# A nanobody against a helix and loop of ComFB

The surface covered by this nanobody, on competence protein ComFB from Desulfovibrionaceae, ran along one helix, through a proline-rich loop and onto the next helix. It mixed charged side chains with nonpolar ones.

Target sequence: MSDKQHRYRIGTADFSAIRNRNETRVLRMMEKVMSEPPGYQPDELSLHDIYALALNALPPRYTQTGTIVLRDPVKDEEILAAVRNAFAVVVQNPKY

Starting nanobody: EVQLVESGGGLVQPGGSLRLSCAASGFKFSFYFMSWVRQAPGKGLEWVSYISALGYVTNYADSVKGRFTISRDNSKNTLYLQMNSLRAEDTASYYCARGPPRLLRYSVWGQGTLVTVSS

This is the structural model for those sequences.
């Protein structure tokens, strides 16, 4: 068992599969925003910042395949708004 | 150094299929939108298709919709173009390009691979 696997386990219980359901939705929406004219291409640090800011602005939806869904999914409009705001914030406050 | 190397071109009959590949090196492939662009003999550049960094967004020129499929394998740093139902007007040199989905913004290009569609 690798050292990295140890960080996400209690005995045989492995938590690495528990994901915030919004993660792929944010990524998908980021790519849609990037594809809009004029075509913004952030650098790696900016992409990480945009992703984290957008996720932190949304109510979380942690789940695992086959587990109970405790709350309704966040609406696409809310995902888009969080992503657009994260882009605006990162562009206005470049770290370089 | 940044490199894009296309392959898979050749001679094919109308109605046939080809799969083009583009091997990328020297940059973090998974961070970039990628595009296919073609140039028919004696003609200008025509955008064919693009795919977003993670593949969630794809788009195609009307002339190839339904016949061509763009894809990528970020674990292999490789871009693909599956071309089906090929027509004579698809004859061109095909280039992969790194960059955003808009034409005229591509700063990195491959050398091209020639596709000839004829009887």

All structures and binding effects described here were computed, not measured. Numbering is sequential along each chain and follows no antibody scheme. Each round edited the working design, the best binder so far, and only improvements were carried forward.

## The rim and centre of the patch

Round 1 made p.Phe31Ala in CDR1, where phenylalanine lay against target Glu44 and hydrogen-bonded through its backbone to target Gln41. The predicted interaction lost strength against the working design. No reliable pose emerged, but a methyl group may have offered too little packing surface.

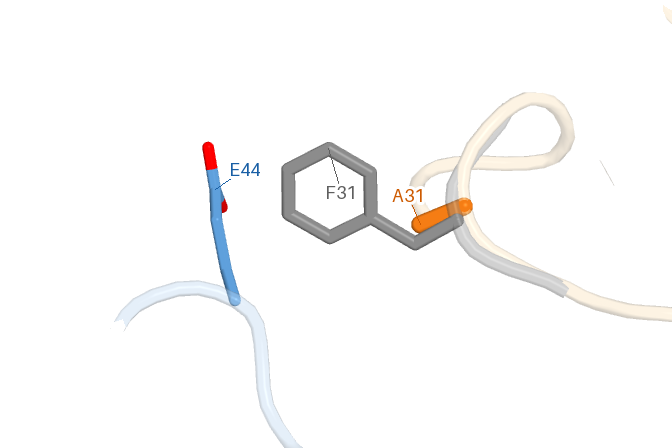
The p.Phe31Ala edit beside target Glu44, with the old side chain gray, the new one orange and target residues blue. Dashes in these pictures mark polar contacts in a single prediction; the text counts only contacts that most of the models share.

Round 2 tried p.Gly55Ser in CDR2, where glycine grazed target Glu31. The edit did not appreciably alter predicted binding. Serine stayed equally peripheral, which may explain the tie. Binder Phe33 gained contact with target Glu31, while binder Arg102 left target Pro37.

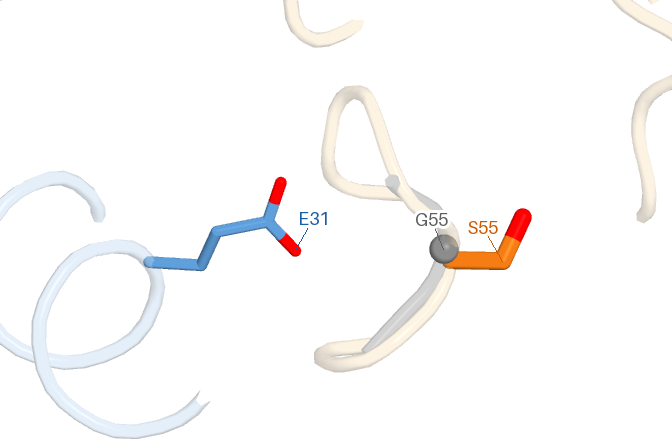
The p.Gly55Ser edit beside target Glu31.

Round 3 introduced p.Pro101Met at a CDR3 position without lasting target contact. The modelled binder gripped the target about the same. Methionine found no steady partner either, so its extra length apparently went unused.

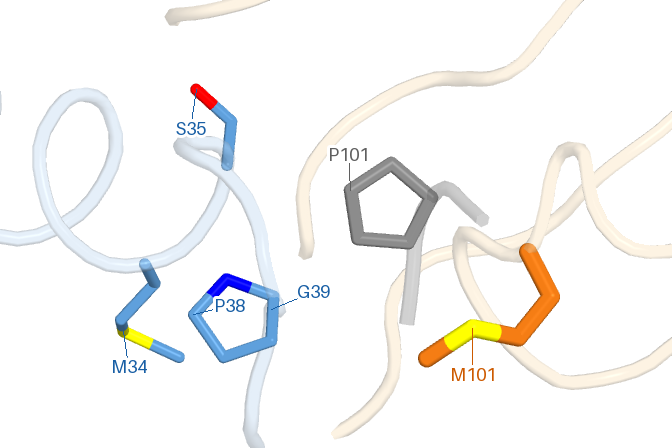
The p.Pro101Met edit with target Met34, Ser35, Pro38 and Gly39.

Round 4 brought p.Ala53Pro to CDR2, where alanine's backbone hydrogen-bonded to target Glu31. The binder was now predicted to bind more readily, and it became the working design. Proline, lacking an amide hydrogen, gave up that bond and only brushed the glutamate, and binder Arg102 lost target Pro37. These contacts did not explain the gain; perhaps the ring stiffened the turn in a useful shape.

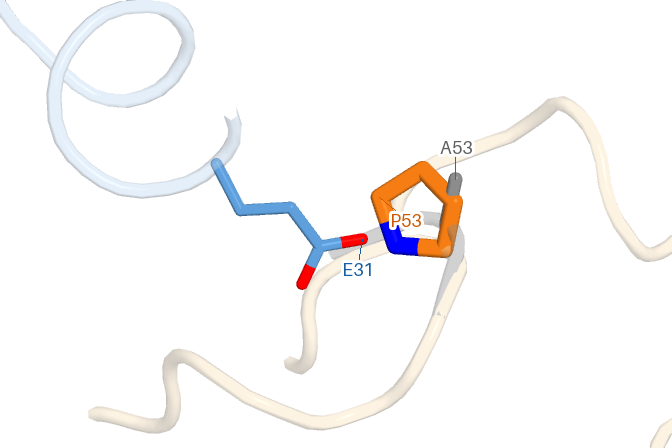
The p.Ala53Pro edit beside target Glu31.

Round 5 evaluated p.Pro101Gly, replacing a proline that still had no steady target partner. The result was computed to bind about as tightly as the working design. Glycine made no lasting contact, again suggesting a tolerant position.

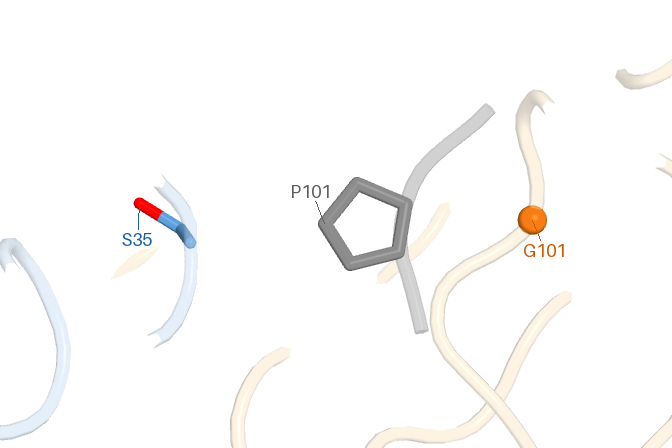
The p.Pro101Gly edit near target Ser35.

## The CDR2 turn and the CDR3 flank

Round 6 made p.Tyr56Lys. The tyrosine rested on target Leu27, Arg28 and Glu31, with a backbone hydrogen bond to the glutamate. The predicted interaction lost much of its strength, and the variant could not be placed reliably. Lysine probably lacked the ring's broad surface and brought positive charge near target Arg28.

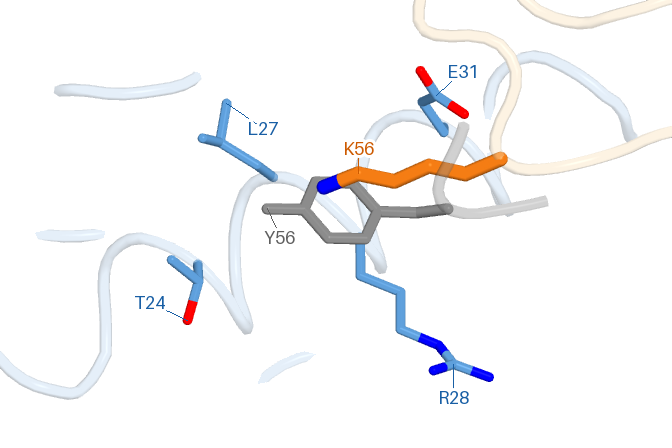
The p.Tyr56Lys edit with target Thr24, Leu27, Arg28 and Glu31.

Round 7 combined p.Pro53Leu and p.Leu54Tyr. Binder Pro53 skimmed target Glu31, while binder Leu54 packed against target Leu27 and Glu31 and bonded to the latter through its backbone. Together the edits sharply reduced predicted binding, leaving no dependable pose. Larger side chains may have crowded the turn, though neither edit could be blamed alone.

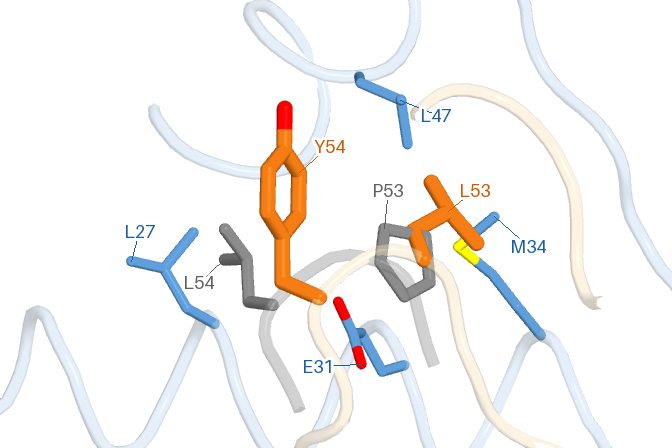
The p.Pro53Leu and p.Leu54Tyr edits with target Leu27, Glu31, Met34 and Leu47.

Round 8 tested p.Pro100Glu in CDR3, where proline had no consistent target contact. The modelled binder gripped the target worse. Glutamate just reached target Gly39, and binder Arg102 gained a hydrogen bond to the backbone of target Ser35. The contacts left the decline unexplained, although lost loop rigidity was one possibility.

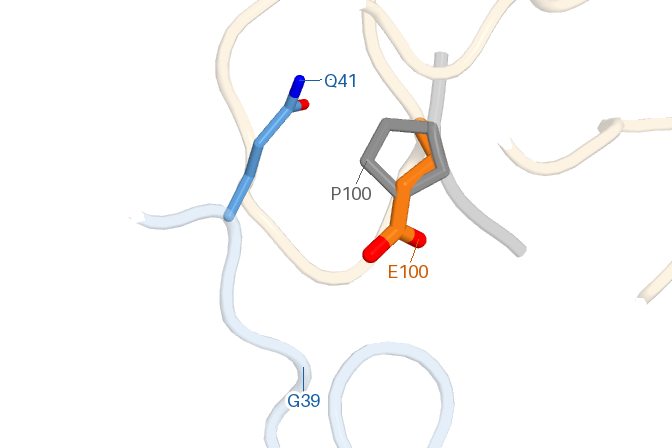
The p.Pro100Glu edit with target Gly39 and Gln41.

Round 9 applied p.Pro53Lys to the proline that lightly touched target Glu31. The binder was now expected to bind far less readily, and its placement was uncertain. A nearby opposite charge was apparently not enough: this position seemed to suit compact alanine or proline over a long side chain.

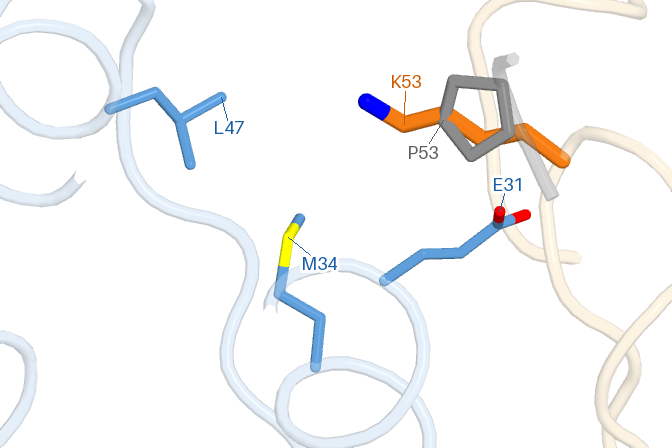
The p.Pro53Lys edit with target Glu31, Met34 and Leu47.

Round 10 paired p.Gly55Tyr with p.Leu103Arg. The glycine grazed target Glu31, and the CDR3 leucine had no regular target partner. The result was a looser predicted binder than the working design. Without a trustworthy pose, either bulk in the turn or new charge in CDR3 remained a possible cause.

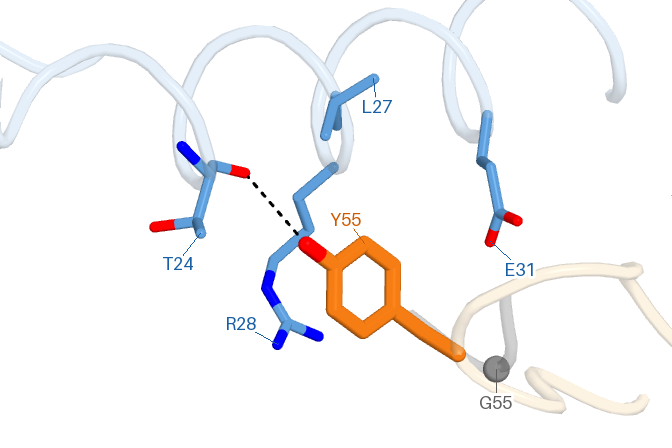
The p.Gly55Tyr edit with target Thr24, Leu27, Arg28 and Glu31.

Round 11 made p.Tyr56Leu, removing the ring that lay across target Leu27, Arg28 and Glu31. The computed interaction lost a great deal of strength, and no convincing arrangement was found. Since leucine fared badly, as lysine had, the site probably needed tyrosine's flat shape or hydroxyl as well as nonpolar surface.

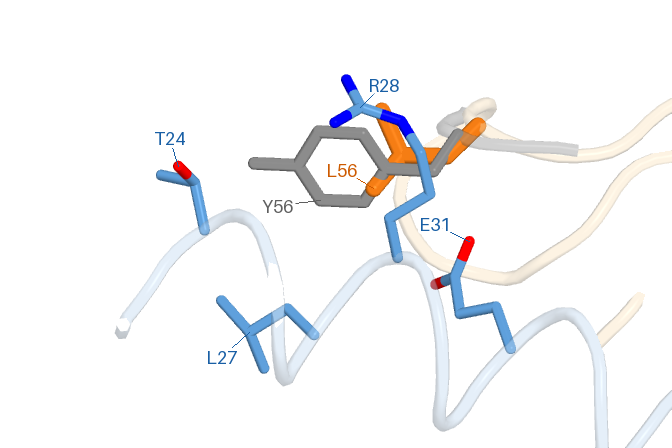
The p.Tyr56Leu edit with target Thr24, Leu27, Arg28 and Glu31.

Round 12 joined p.Gly55Ser, at the glycine bordering target Glu31, with p.Leu103Ser, at the leucine lacking steady target contact. The pair boosted predicted binding, and both entered the working design. Neither serine added a contact, but binder Tyr50 now met target Ser35, possibly through a small shift in seating. Although p.Gly55Ser alone had been neutral, that test preceded binder Pro53, so the credit could not be assigned.

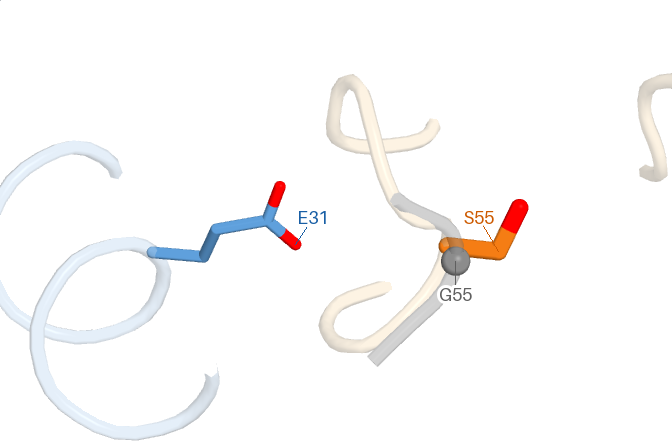
The p.Gly55Ser edit next to target Glu31.

## CDR1 and CDR2 across the helix and loop

Round 13 tried p.Phe31Val. By then the phenylalanine touched target Gln41, Asp43, Glu44 and Leu47, and its backbone bonded to that glutamine. With valine, the modelled binder gripped the target better and became the working design. Valine kept the bond and the packing against target Glu44. Target Gln41 gained packing from binder Tyr32 and a backbone hydrogen bond from binder Phe33, while binder Pro53 settled against target Glu31. Valine may have let CDR1 sit closer while retaining bulk that alanine lacked.

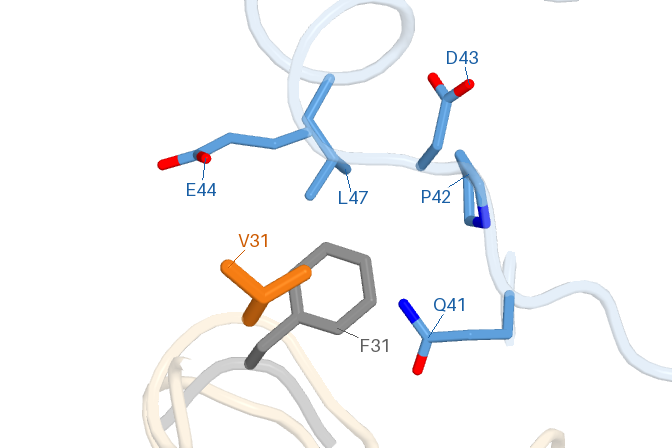
The p.Phe31Val edit with target Gln41, Pro42, Asp43, Glu44 and Leu47.

Round 14 combined p.Phe33Tyr and p.Tyr56Leu. The phenylalanine covered target Met34 and Ser35 and made a backbone bond to target Gln41; the tyrosine spanned target Leu27, Arg28 and Glu31. The binder was now predicted to bind far less readily, with no reliable pose. Because p.Tyr56Leu had been very costly alone, it could have accounted for the loss, leaving the other edit's effect unknown.

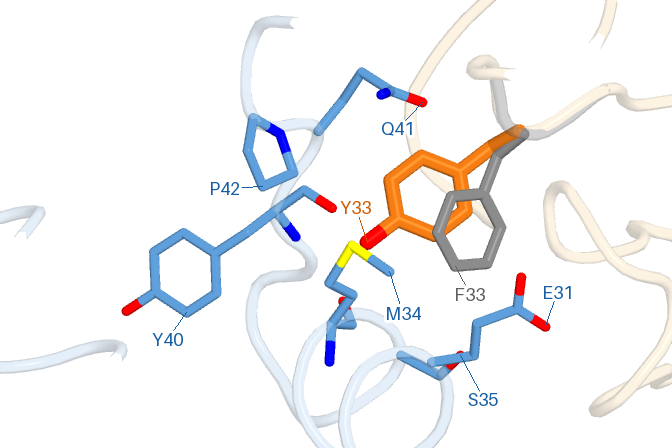
The p.Phe33Tyr edit, overlaid on the earlier design's pose, with target Met34, Ser35, Tyr40 and Gln41.

Round 15 evaluated p.Ser52Lys, at a serine that both touched and hydrogen-bonded to target Glu31. The result was a far looser predicted binder than the working design, and its contacts could not be established. A short hydroxyl side chain suits a carboxylate at close range, whereas lysine probably could not fit.

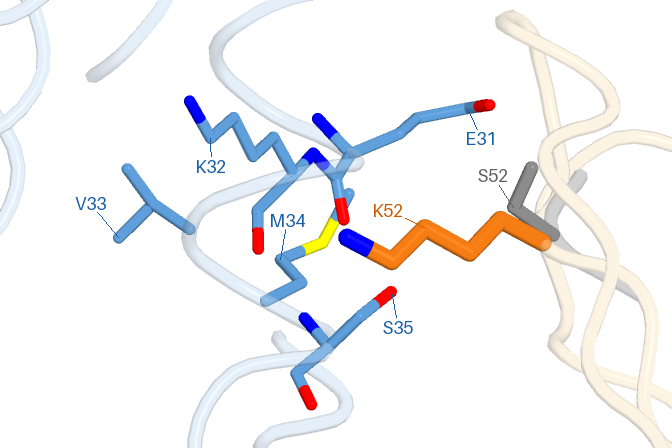
The p.Ser52Lys edit, overlaid on the earlier design's pose, with target Glu31 through Ser35.

Round 16 made p.Leu54Ala, shortening the side chain that lay against target Leu27 and Glu31. The modelled interaction lost much strength against the working design. Alanine kept the backbone bond to the glutamate but none of the packing. Binder Val57 reached target Lys32, and binder Arg102 left target Pro38. The hydrogen bond apparently could not substitute for nonpolar contact between the leucines.

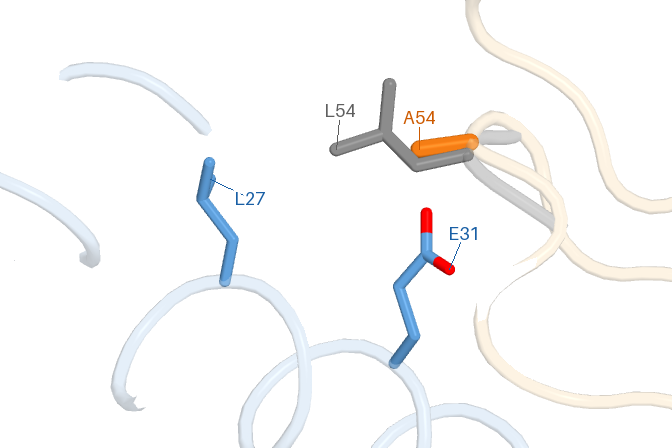
The p.Leu54Ala edit with target Leu27 and Glu31.

Round 17 paired p.Tyr32Thr and p.Tyr50Trp, at tyrosines resting on target Gln41 and Ser35, respectively. The edits greatly reduced predicted binding. Tryptophan kept its partner, but threonine scarcely reached the glutamine. Target Gln41 also lost its bond to binder Phe33 and its packing with binder Pro100. Binder Pro53 eased off target Glu31, while binder Val57 met target Lys32. Either edit could have unseated the binder from the target's loop.

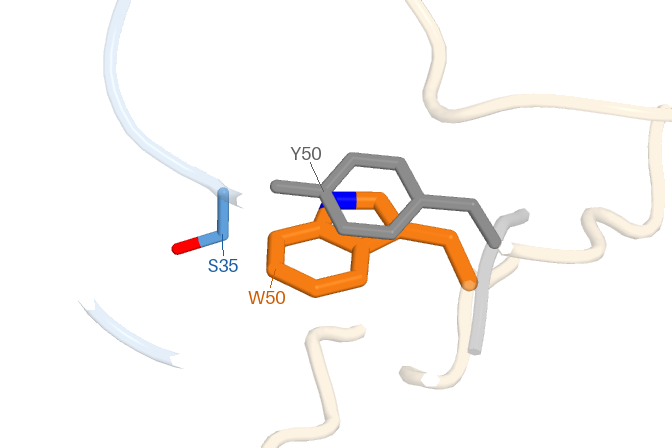
The p.Tyr50Trp edit beside target Ser35.

Round 18 combined p.Tyr32Phe, at the ring against target Gln41, with p.Ser52Tyr, at the serine bonded to target Glu31. The modelled binder gripped the target far worse and had no credible placement. Crowding at binder position 52 would have matched the lysine result, but the edits were not separated.

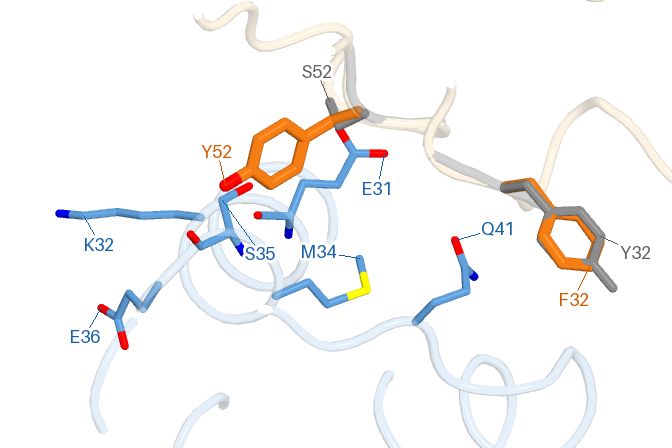
The p.Tyr32Phe and p.Ser52Tyr edits, overlaid on the earlier design's pose, with target Glu31, Lys32, Ser35 and Gln41.

## The interface as a whole

The best design came from round 13 and carried p.Phe31Val, p.Ala53Pro, p.Gly55Ser and p.Leu103Ser. It was predicted to bind far better than the start, with moderate confidence in its interface.

Final nanobody: EVQLVESGGGLVQPGGSLRLSCAASGFKFSVYFMSWVRQAPGKGLEWVSYISPLSYVTNYADSVKGRFTISRDNSKNTLYLQMNSLRAEDTASYYCARGPPRSLRYSVWGQGTLVTVSS

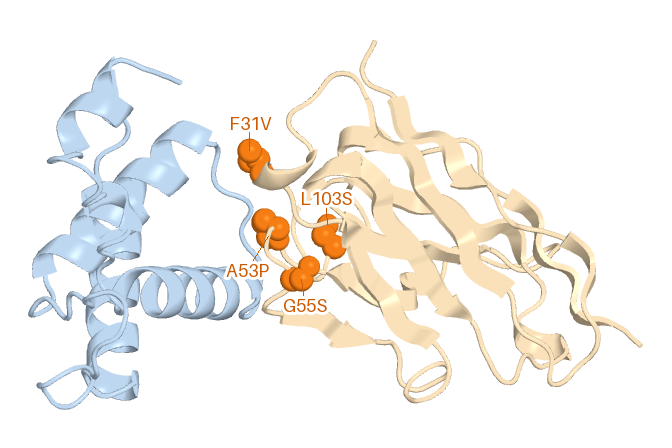
The final complex, with the target pale blue, the binder pale orange and side chains changed from the start as orange spheres.

The predictions favored a CDR2 turn that surrounded target Glu31 with hydrogen bonds and covered target Leu27. On the binder, that meant small polar Ser52, compact rigid Pro53, nonpolar Leu54 and aromatic Tyr56. Serines at binder positions 55 and 103 were favored as a pair.

In CDR1, the predictions favored medium-sized Val31, with aromatic Tyr32 and the backbone of Phe33 engaging target Gln41. Binder Phe33 also covered target Met34 and Ser35, and binder Lys28, never edited, formed a salt bridge with target Glu44. Binder position 101 tolerated change when tested.

The binder changes to avoid, by these predictions, were long or bulky side chains at 52 and 53, alanine at 31 or 54, loss of the ring at 56, and glutamate at 100.